User: My target is a TIGR03618 family F420-dependent PPOX class oxidoreductase from Actinomycetota, and my starting design is a 67-residue minibinder.

Target: MSRRGIIRMTEAEVESYLTSGRDLQVASINADGTPHLVTMWFALVDGDLCFWTYGRSQKIVNLQRDPRVTVLVADGDVYEQLRGVSVAGTATVIEDRDEVNAIGEAVFEKYWMPITDEAVREGVHAMGAKRLGVRISLDKVVSWDHSKLEGAY

Starting design: MSELERRLEENFAEVRALARGEPPSLSIDELKRRANEFADRFKELDDSAERYLDAVDVMFFVVELAE

Co-folded model of the target and the binder:
Amino acid sequence: MSRRGIIRMTEAEVESYLTSGRDLQVASINADGTPHLVTMWFALVDGDLCFWTYGRSQKIVNLQRDPRVTVLVADGDVYEQLRGVSVAGTATVIEDRDEVNAIGEAVFEKYWMPITDEAVREGVHAMGAKRLGVRISLDKVVSWDHSKLEGAY
Amino acid sequence: MSELERRLEENFAEVRALARGEPPSLSIDELKRRANEFADRFKELDDSAERYLDAVDVMFFVVELAE
């Protein structure tokens, strides 16, 4: 088995890795063709990678003009610990308030706490009043987990 | 930025305790004061710092519910 095949994550491993509280790097395309790169918090919603962000932000302006997006989650301090997931695709910008709120709830629950109180849920929705959602399907996934090398290195 | 991030995480833990109905070690007033300090430090940051502004918004939101 090639080194690249050995380190590839399974679909379940990718999902588990993306469920953790790690940061997402988001690359979008500026009008002049240069990359815009920012860090976001995100959640998986119905198997898609989603985040919410202010509707007037540069990343929304970029994605509404050119929906091509690349995202990355990665960690590891030394070669044997390197892990990551990269997804390339097209972003769907979500304006429907119920869908945006669902994304916001998922992000809030991932990084803060479960929503078990309607007052908390209403507060999360209020924080999203000026936000839009971004949805990215996990279609073109590249992954690596160097811990799988186990001396093959 | 690592000290600011550490202080943010510490205040975050206090606010989470408050949200769960547990007594935080800091007063409501102190939690508000720290949240304002974070908001001031982060307001000059651009698109790249949005998640820290999100954290500050959650802190204000949780503290307000506890009052």
């Amino acid at each position: 088995m090639s080194r690249r095949g050995i380190i590839r994550m399974t679909e379940a491993e990718v999902e588990s890795y993306l469920t953790s509280g790690r940061d997402l790097q988001v690359a979008s395309i500026n009008a002049d063709g240069t990359p815009h790169l920012v860090t976001m918090w995100f959640a998986l919603v119905d198997g898609d990678l989603c985040f919410w962000t202010y509707g007037r932000s540069q990343k929304i302006v970029n994605l509404q003009r050119d929906p091509r997006v690349t995202v990355l989650v990665a960690d590891g301090d030394v070669y044997e610990q390197l892990r990551g997931v990269s997804v390339a695709g097209t972003a769907t910008v979500i304006e429907d308030r119920d869908e945006v709120n669902a994304i916001g709830e998922a992000v809030f629950e991932k990084y803060w706490m479960p929503i078990t109180d309607e007052a908390v849920r209403e507060g999360v929705h209020a924080m999203g009043a000026k936000r839009l959602g971004v949805r990215i399907s996990l279609d073109k996934v590249v992954s690596w987990d160097h811990s799988k090398l186990e001396g093959a290195y | 930025m690592s000290e600011l991030e550490r202080r943010l995480e510490e205040n975050f833990a206090e606010v989470r305790a408050l949200a769960r109905g547990e007594p935080p070690s800091l007063s409501i007033d102190e939690l508000k004061r720290r949240a304002n300090e974070f908001a001031d430090r982060f307001k000059e940051l651009d698109d790249s710092a949005e998640r820290y502004l999100d954290a500050v918004d959650v802190m204000f939101f949780v503290v307000e519910l506890a009052e």

How does the binder sit on the target?

Reply: Mostly through helix 3. Binder D47 and E50 form salt bridges with target K59, binder R51 with target D23, and binder D54 and D57 with target R131. The binder's A55, V58 and F61 cover a largely nonpolar target surface that includes W41, F108, W112, V120 and M127. From helix 1, F12 and R16 lean on target W112, and A19 on target M113. All structures and outcomes here are predicted, not measured in experiments.

User: What does the first round, F12I/D47Y/E50I/D57V, do to the binder?

Reply: Predicted affinity falls, and the binder has no reliable placement. The three acids originally supply salt bridges to target K59 and R131 and hydrogen bonds to target H36, T53 and Y54, while F12 touches target W112. Losing the charges is a plausible cause, but no single replacement can be blamed. The start remains the running best.

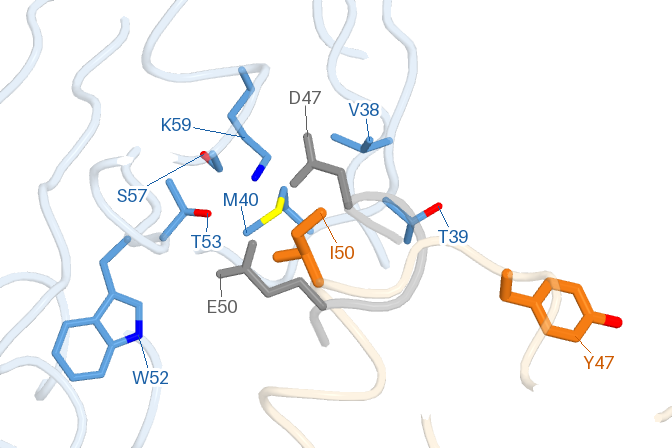
E50I and D47Y near target V38, M40, T53 and K59, with old side chains gray, new ones orange and target residues blue. These views use one predicted model apiece and draw its polar contacts as dashes; the discussion ignores those that don't recur across predictions.

User: What about D47H alone?

Reply: It scores below the start. Aspartate hydrogen-bonds to target H36 and the backbone of target K59, and pairs with that lysine's charge. Histidine is larger and mostly neutral, so it probably cannot reproduce this network, though its pose is too uncertain to inspect.

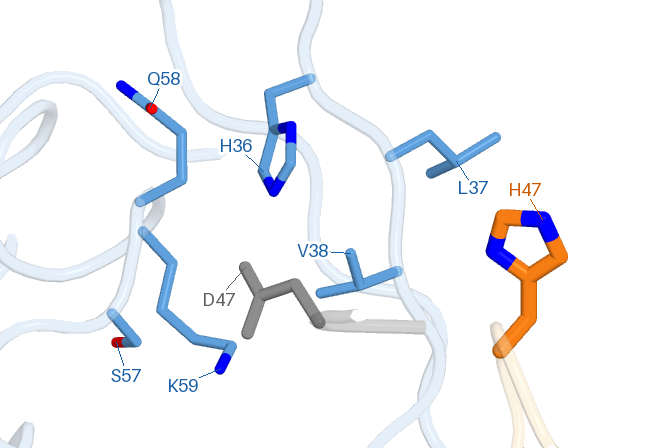
D47H laid onto the earlier design's pose, beside target H36, V38 and K59.

User: How does R51M fare?

Reply: Predicted affinity is about unchanged, so the replacement is not kept. Methionine gives up arginine's salt bridge with target D23 but still rests against target T39 and W41, and binder D47 gains contact with target Q58. That salt bridge appears dispensable.

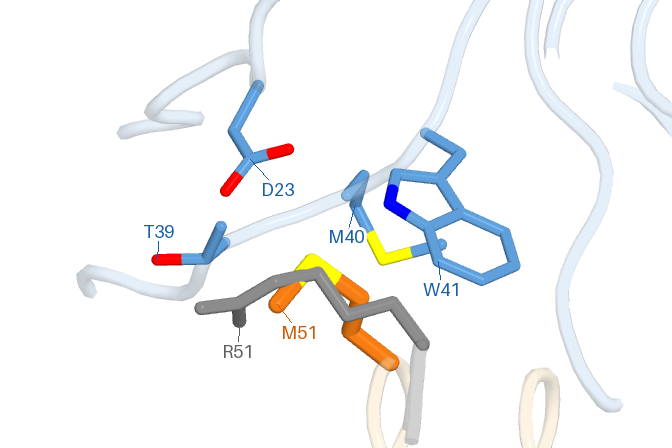
R51M among target D23, T39, M40 and W41.

User: And a ring there, R51Y?

Reply: It is predicted to be harmless, with no gain to carry forward. Tyrosine trades the salt bridge to target D23 for a hydrogen bond and stays against target T39 and W41. Target M127 now touches binder F61 instead of V58, and binder D47 loses contact with target V38.

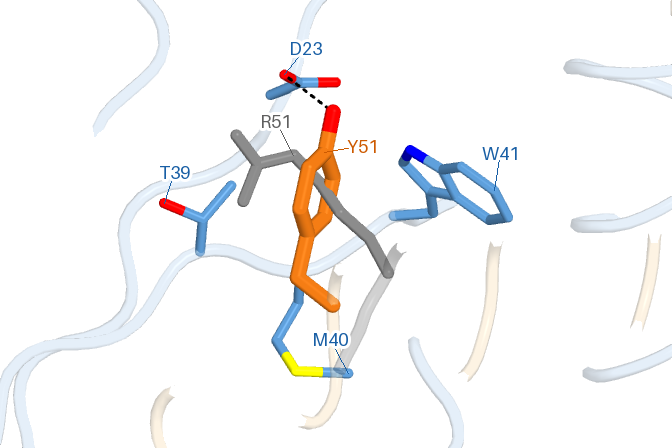
R51Y beside target D23, T39, M40 and W41.

User: What happens with D47Q?

Reply: The modelled interface deteriorates, leaving no dependable binding geometry. Glutamine can form hydrogen bonds, but it cannot replace aspartate's salt bridge to target K59. Together with the histidine result, this suggests that negative charge matters here.

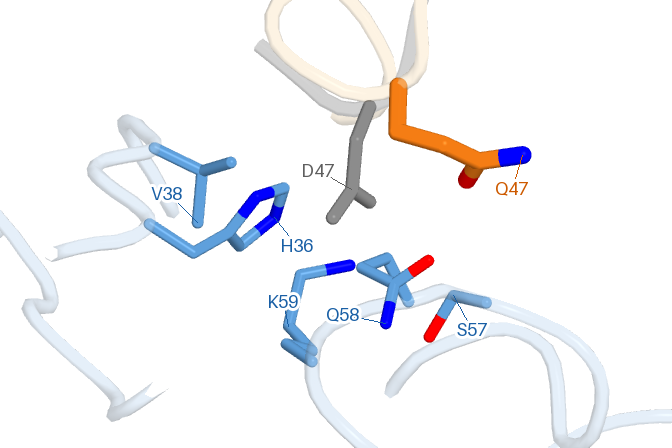
D47Q near target H36, Q58 and K59.

User: What does E50L do?

Reply: Predicted affinity falls. Glutamate lies along target M40, T53 and Y54, hydrogen-bonds to T53 and the Y54 backbone, and pairs with target K59. Leucine offers only nonpolar surface, which probably leaves the polar partners unsatisfied. The variant cannot be placed with confidence.

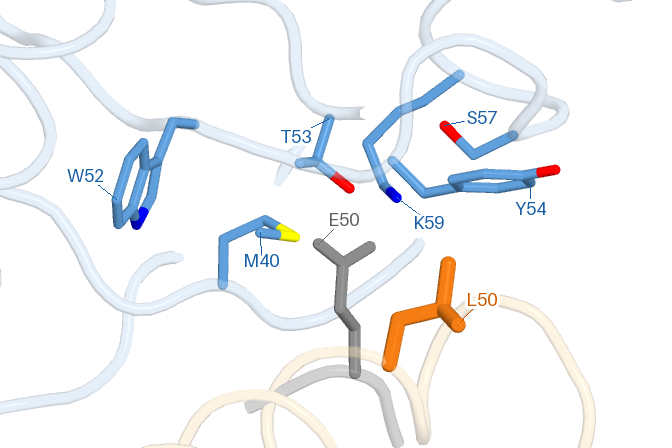
E50L with target M40, T53, Y54 and K59.

User: On helix 1, how does R16Y compare?

Reply: It scores below the start, and its position on the target is uncertain. Arginine lies against target W112. A flexible, positively charged side chain may suit that aromatic ring better than a stiff tyrosine does.

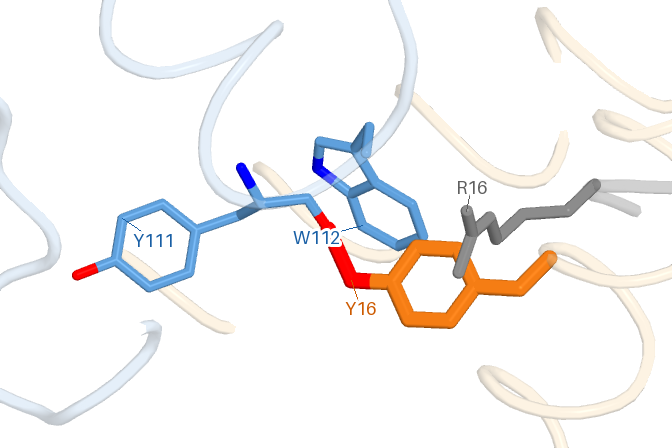
R16Y next to target Y111 and W112.

User: What is the effect of F61H?

Reply: The replacement is predicted to be harmful. Phenylalanine covers target V120 and G123, where glycine's lack of a side chain leaves room for a ring. No trustworthy pose emerges with histidine, which is smaller, more polar and presumably a poorer match for this nonpolar patch.

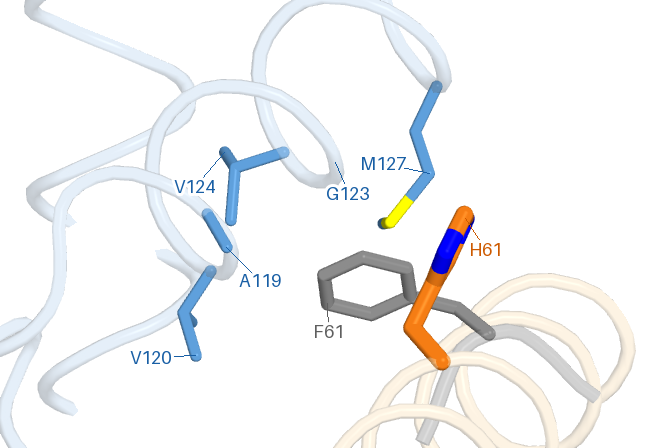
F61H near target V120, G123 and M127.

User: How about A19S/D57A/V58A/M59L?

Reply: The combination scores below the start, with no settled pose. Beforehand, A19 touches target M113, D57 bonds to target Y54 and R131, V58 meets target F108, W112 and M127, and M59 has no steady partner. Trimming positions 57 and 58 may sacrifice both polar and nonpolar contact, but their effects are not isolated.

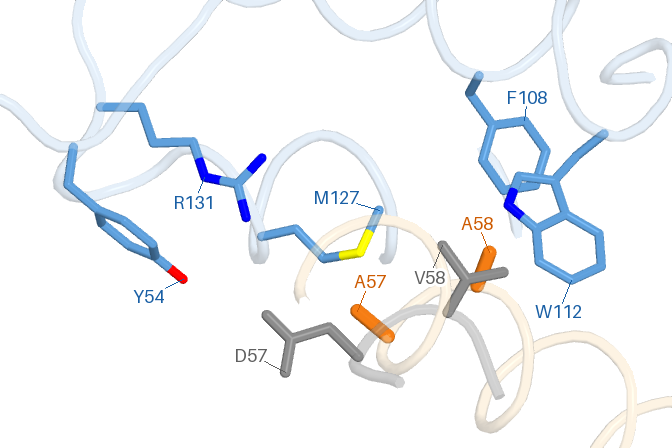
V58A and D57A with target Y54, F108, W112, M127 and R131.

User: What does R51F give?

Reply: It scores about level with the start and is not kept. Phenylalanine loses the salt bridge but touches target D23, T39, W41 and now M40. Binder R20 gains a hydrogen bond to the target W112 backbone, while contacts with target M127 and V38 change as they do with tyrosine. Position 51 seems tolerant of varied large side chains.

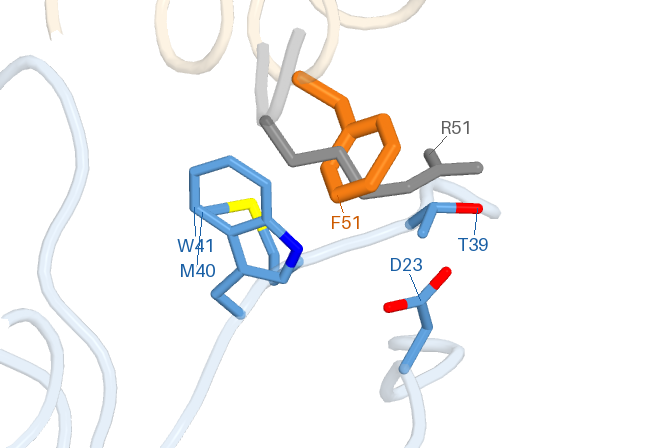
R51F among target D23, T39, M40 and W41.

User: And R7M/V58L/F61Y/L65R?

Reply: Predicted affinity falls, and the new contacts cannot be read reliably. In the start, R7 has no steady target contact, L65 only grazes target V120, and V58 and F61 sit on the nonpolar patch. Added bulk or polarity there could be responsible, though this round cannot separate them.

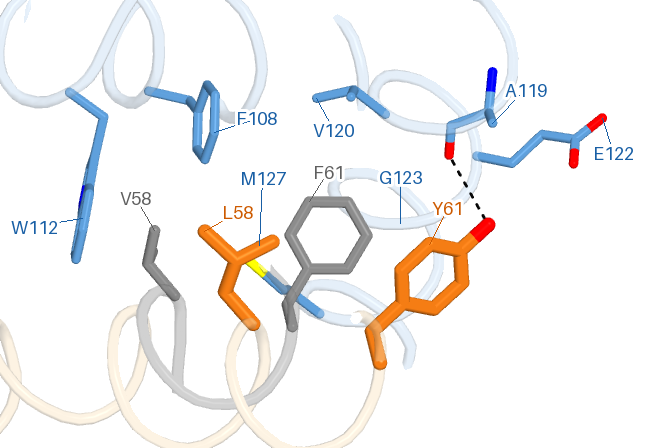
F61Y and V58L near target F108, W112, V120 and M127.

User: What comes of D47Q/S48H/D57Y/V58I?

Reply: The modelled interface deteriorates, with no clear docking arrangement. D47Q is already unfavorable alone and may be explanation enough. The set also removes the acid facing target R131, enlarges S48, which skims target V38 and T39, and adds bulk beside target W112. The start is still the running best.

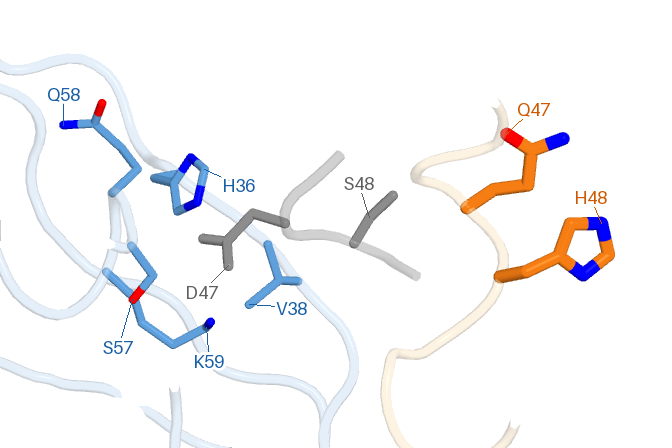
D47Q and S48H laid onto the earlier design's pose, near target H36, V38 and K59.

User: What about D54S/D57E/V58S/V62I?

Reply: Predicted affinity rises, and this becomes the running best. S54 hydrogen-bonds to target R131 in place of a salt bridge. E57 keeps its bridge to R131, loses the hydrogen bond to target Y54 and reaches target M127. S58 gives up valine's contacts with target F108 and M127 but hydrogen-bonds to target W112, while I62 meets F108 and W112, where V62 has no steady contact.

Elsewhere, binder R20 bonds to the target W112 backbone, binder F61 reaches target M127, and binder R51 shifts its packing from target D23 to M40 while keeping its salt bridge. Isoleucine may take over nonpolar coverage as serine satisfies the tryptophan's ring NH, but the credit belongs to the whole set.

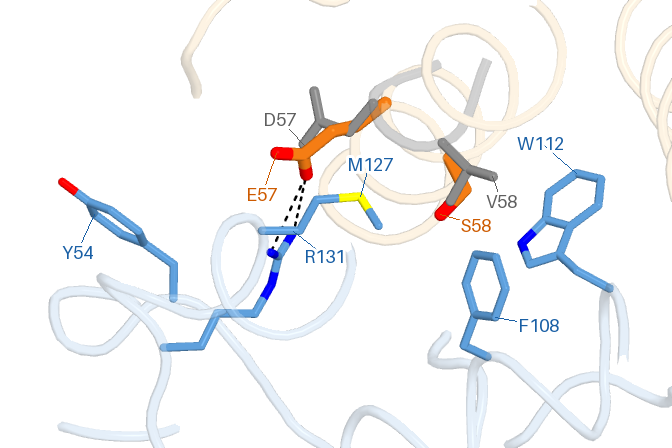
V58S and D57E with target Y54, F108, W112, M127 and R131.

User: What does R51M do on this background?

Reply: It is predicted to be helpful and is carried forward. Methionine drops the salt bridge to target D23 and nestles against target D23, T39, M40 and W41. The same replacement is neutral in the start, so its value apparently depends on the surrounding residues, which may position it better on this partly nonpolar surface.

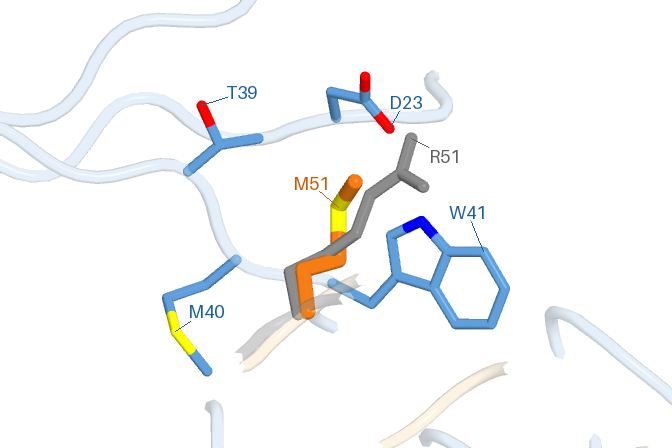
R51M beside target D23, T39, M40 and W41.

User: How does S58L fare?

Reply: It scores below the running best, so serine stays. Leucine touches more of the target, namely W41, F108, W112 and M127, but loses the hydrogen bond to W112. Binder A55 parts from target W41 and binder M59 from target W112, although binder A19, D47 and E57 gain contacts. Leucine may crowd its neighbors, and touching more residues need not mean fitting better.

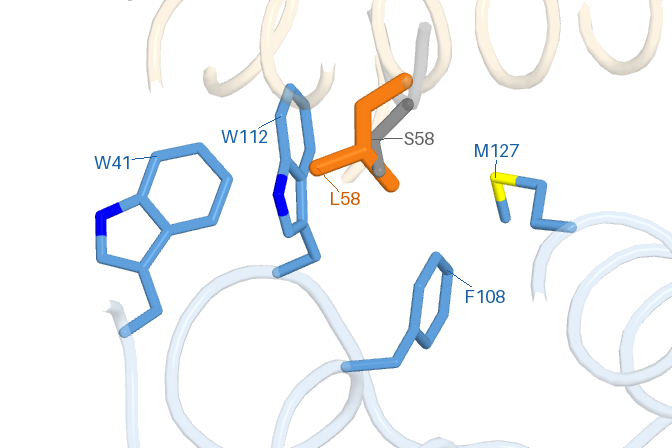
S58L among target W41, F108, W112 and M127.

User: What happens with A19R?

Reply: Predicted affinity falls sharply, and no convincing pose remains. Alanine sits directly against target M113. The likely inference is that this spot has too little room for a long, charged side chain.

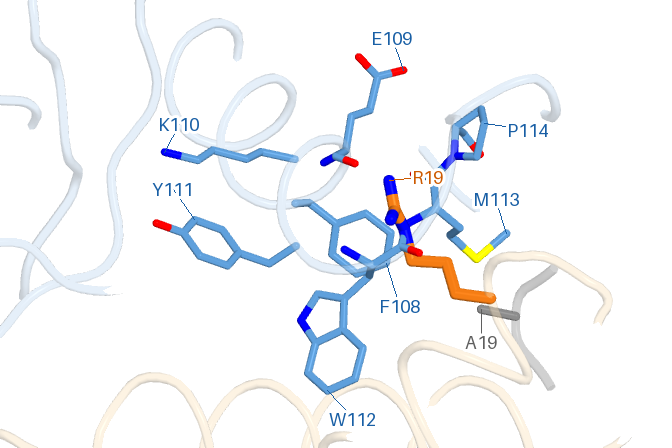
A19R laid onto the earlier design's pose, near target Y111, W112 and M113.

User: And L45Q/D47E/M51R/E57D?

Reply: Predicted affinity holds about steady, and the running best stays. Q45 loses leucine's contact with target Y54, R51 regains the bridge to target D23 but leaves target M40, and the shorter D57 only brushes target M127 and R131. E47 keeps the bonds to target H36 and K59 and adds one to the target Q58 backbone, consistent with either acid serving there. Gains and losses may be cancelling.

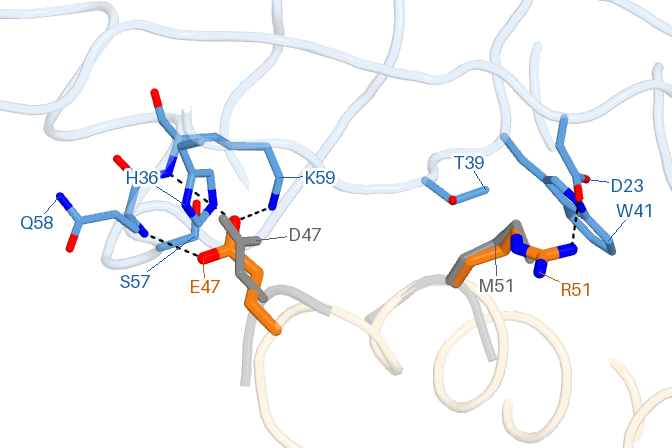
D47E and M51R with target D23, H36, W41, Q58 and K59.

User: What does L8F do?

Reply: The modelled interface improves greatly, making this the running best. Neither leucine nor phenylalanine has steady contact with the target. Binder E9 gains a salt bridge to target R22, and binder M51 loses contact with target D23. The ring might adjust how helix 1 sits within the binder, but the contacts alone do not explain so large a gain.

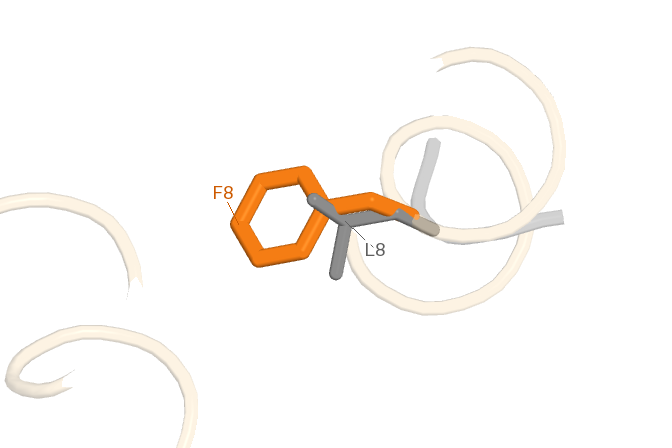
L8F, with no target residue close enough to be drawn.

User: How about E57W?

Reply: It scores far below the running best. Glutamate pairs with target R131 and lies against target M127, whereas tryptophan makes only glancing contact with M127. The large ring apparently offers little to repay the lost salt bridge.

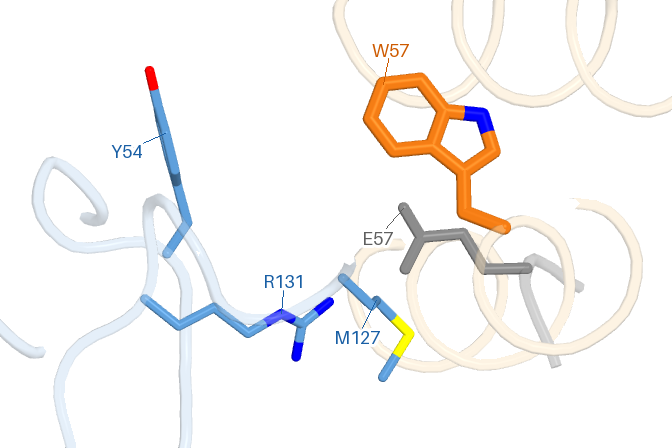
E57W near target Y54, M127 and R131.

User: Which design is best overall?

Reply: The one carrying L8F/R51M/D54S/D57E/V58S/V62I. It scores far above the start, and its interface is predicted with confidence.

Final design: MSELERRFEENFAEVRALARGEPPSLSIDELKRRANEFADRFKELDDSAEMYLSAVESMFFIVELAE

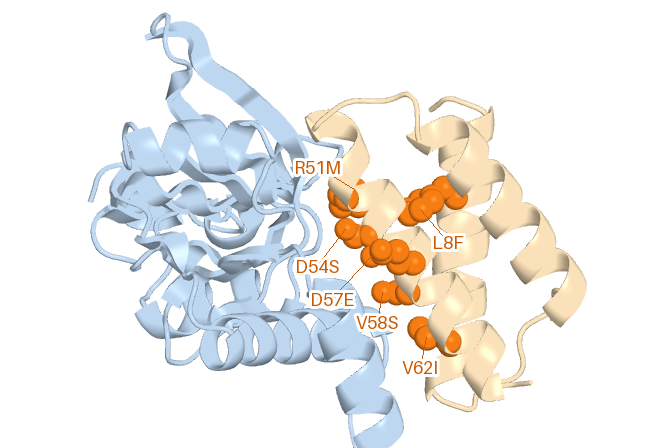
The whole final complex, with the target pale blue, the binder pale orange and side chains that differ from the start as orange spheres.

User: What does this target want from a binder?

Reply: The predictions favor acids at binder positions 47 and 50, around target K59, and glutamate at 57, reaching target R131. They favor nonpolar F61 and I62 over the target patch formed by F108, W112, V120 and M127, with small hydrogen-bonding serines at 54 and 58. Support for S54 and I62 comes only from a combined round. Binder position 51 tolerates several large side chains against target T39 and W41, with methionine preferred over arginine once helix 3 is remodelled.

On helix 1, the favored design keeps F12 and R16 against target W112 and a small A19 against target M113, with phenylalanine at 8 despite its lack of steady target contact. The predictions argue against neutralizing binder positions 47 or 50, and against tyrosine at 16, arginine at 19, tryptophan at 57, leucine at 58 or histidine at 61.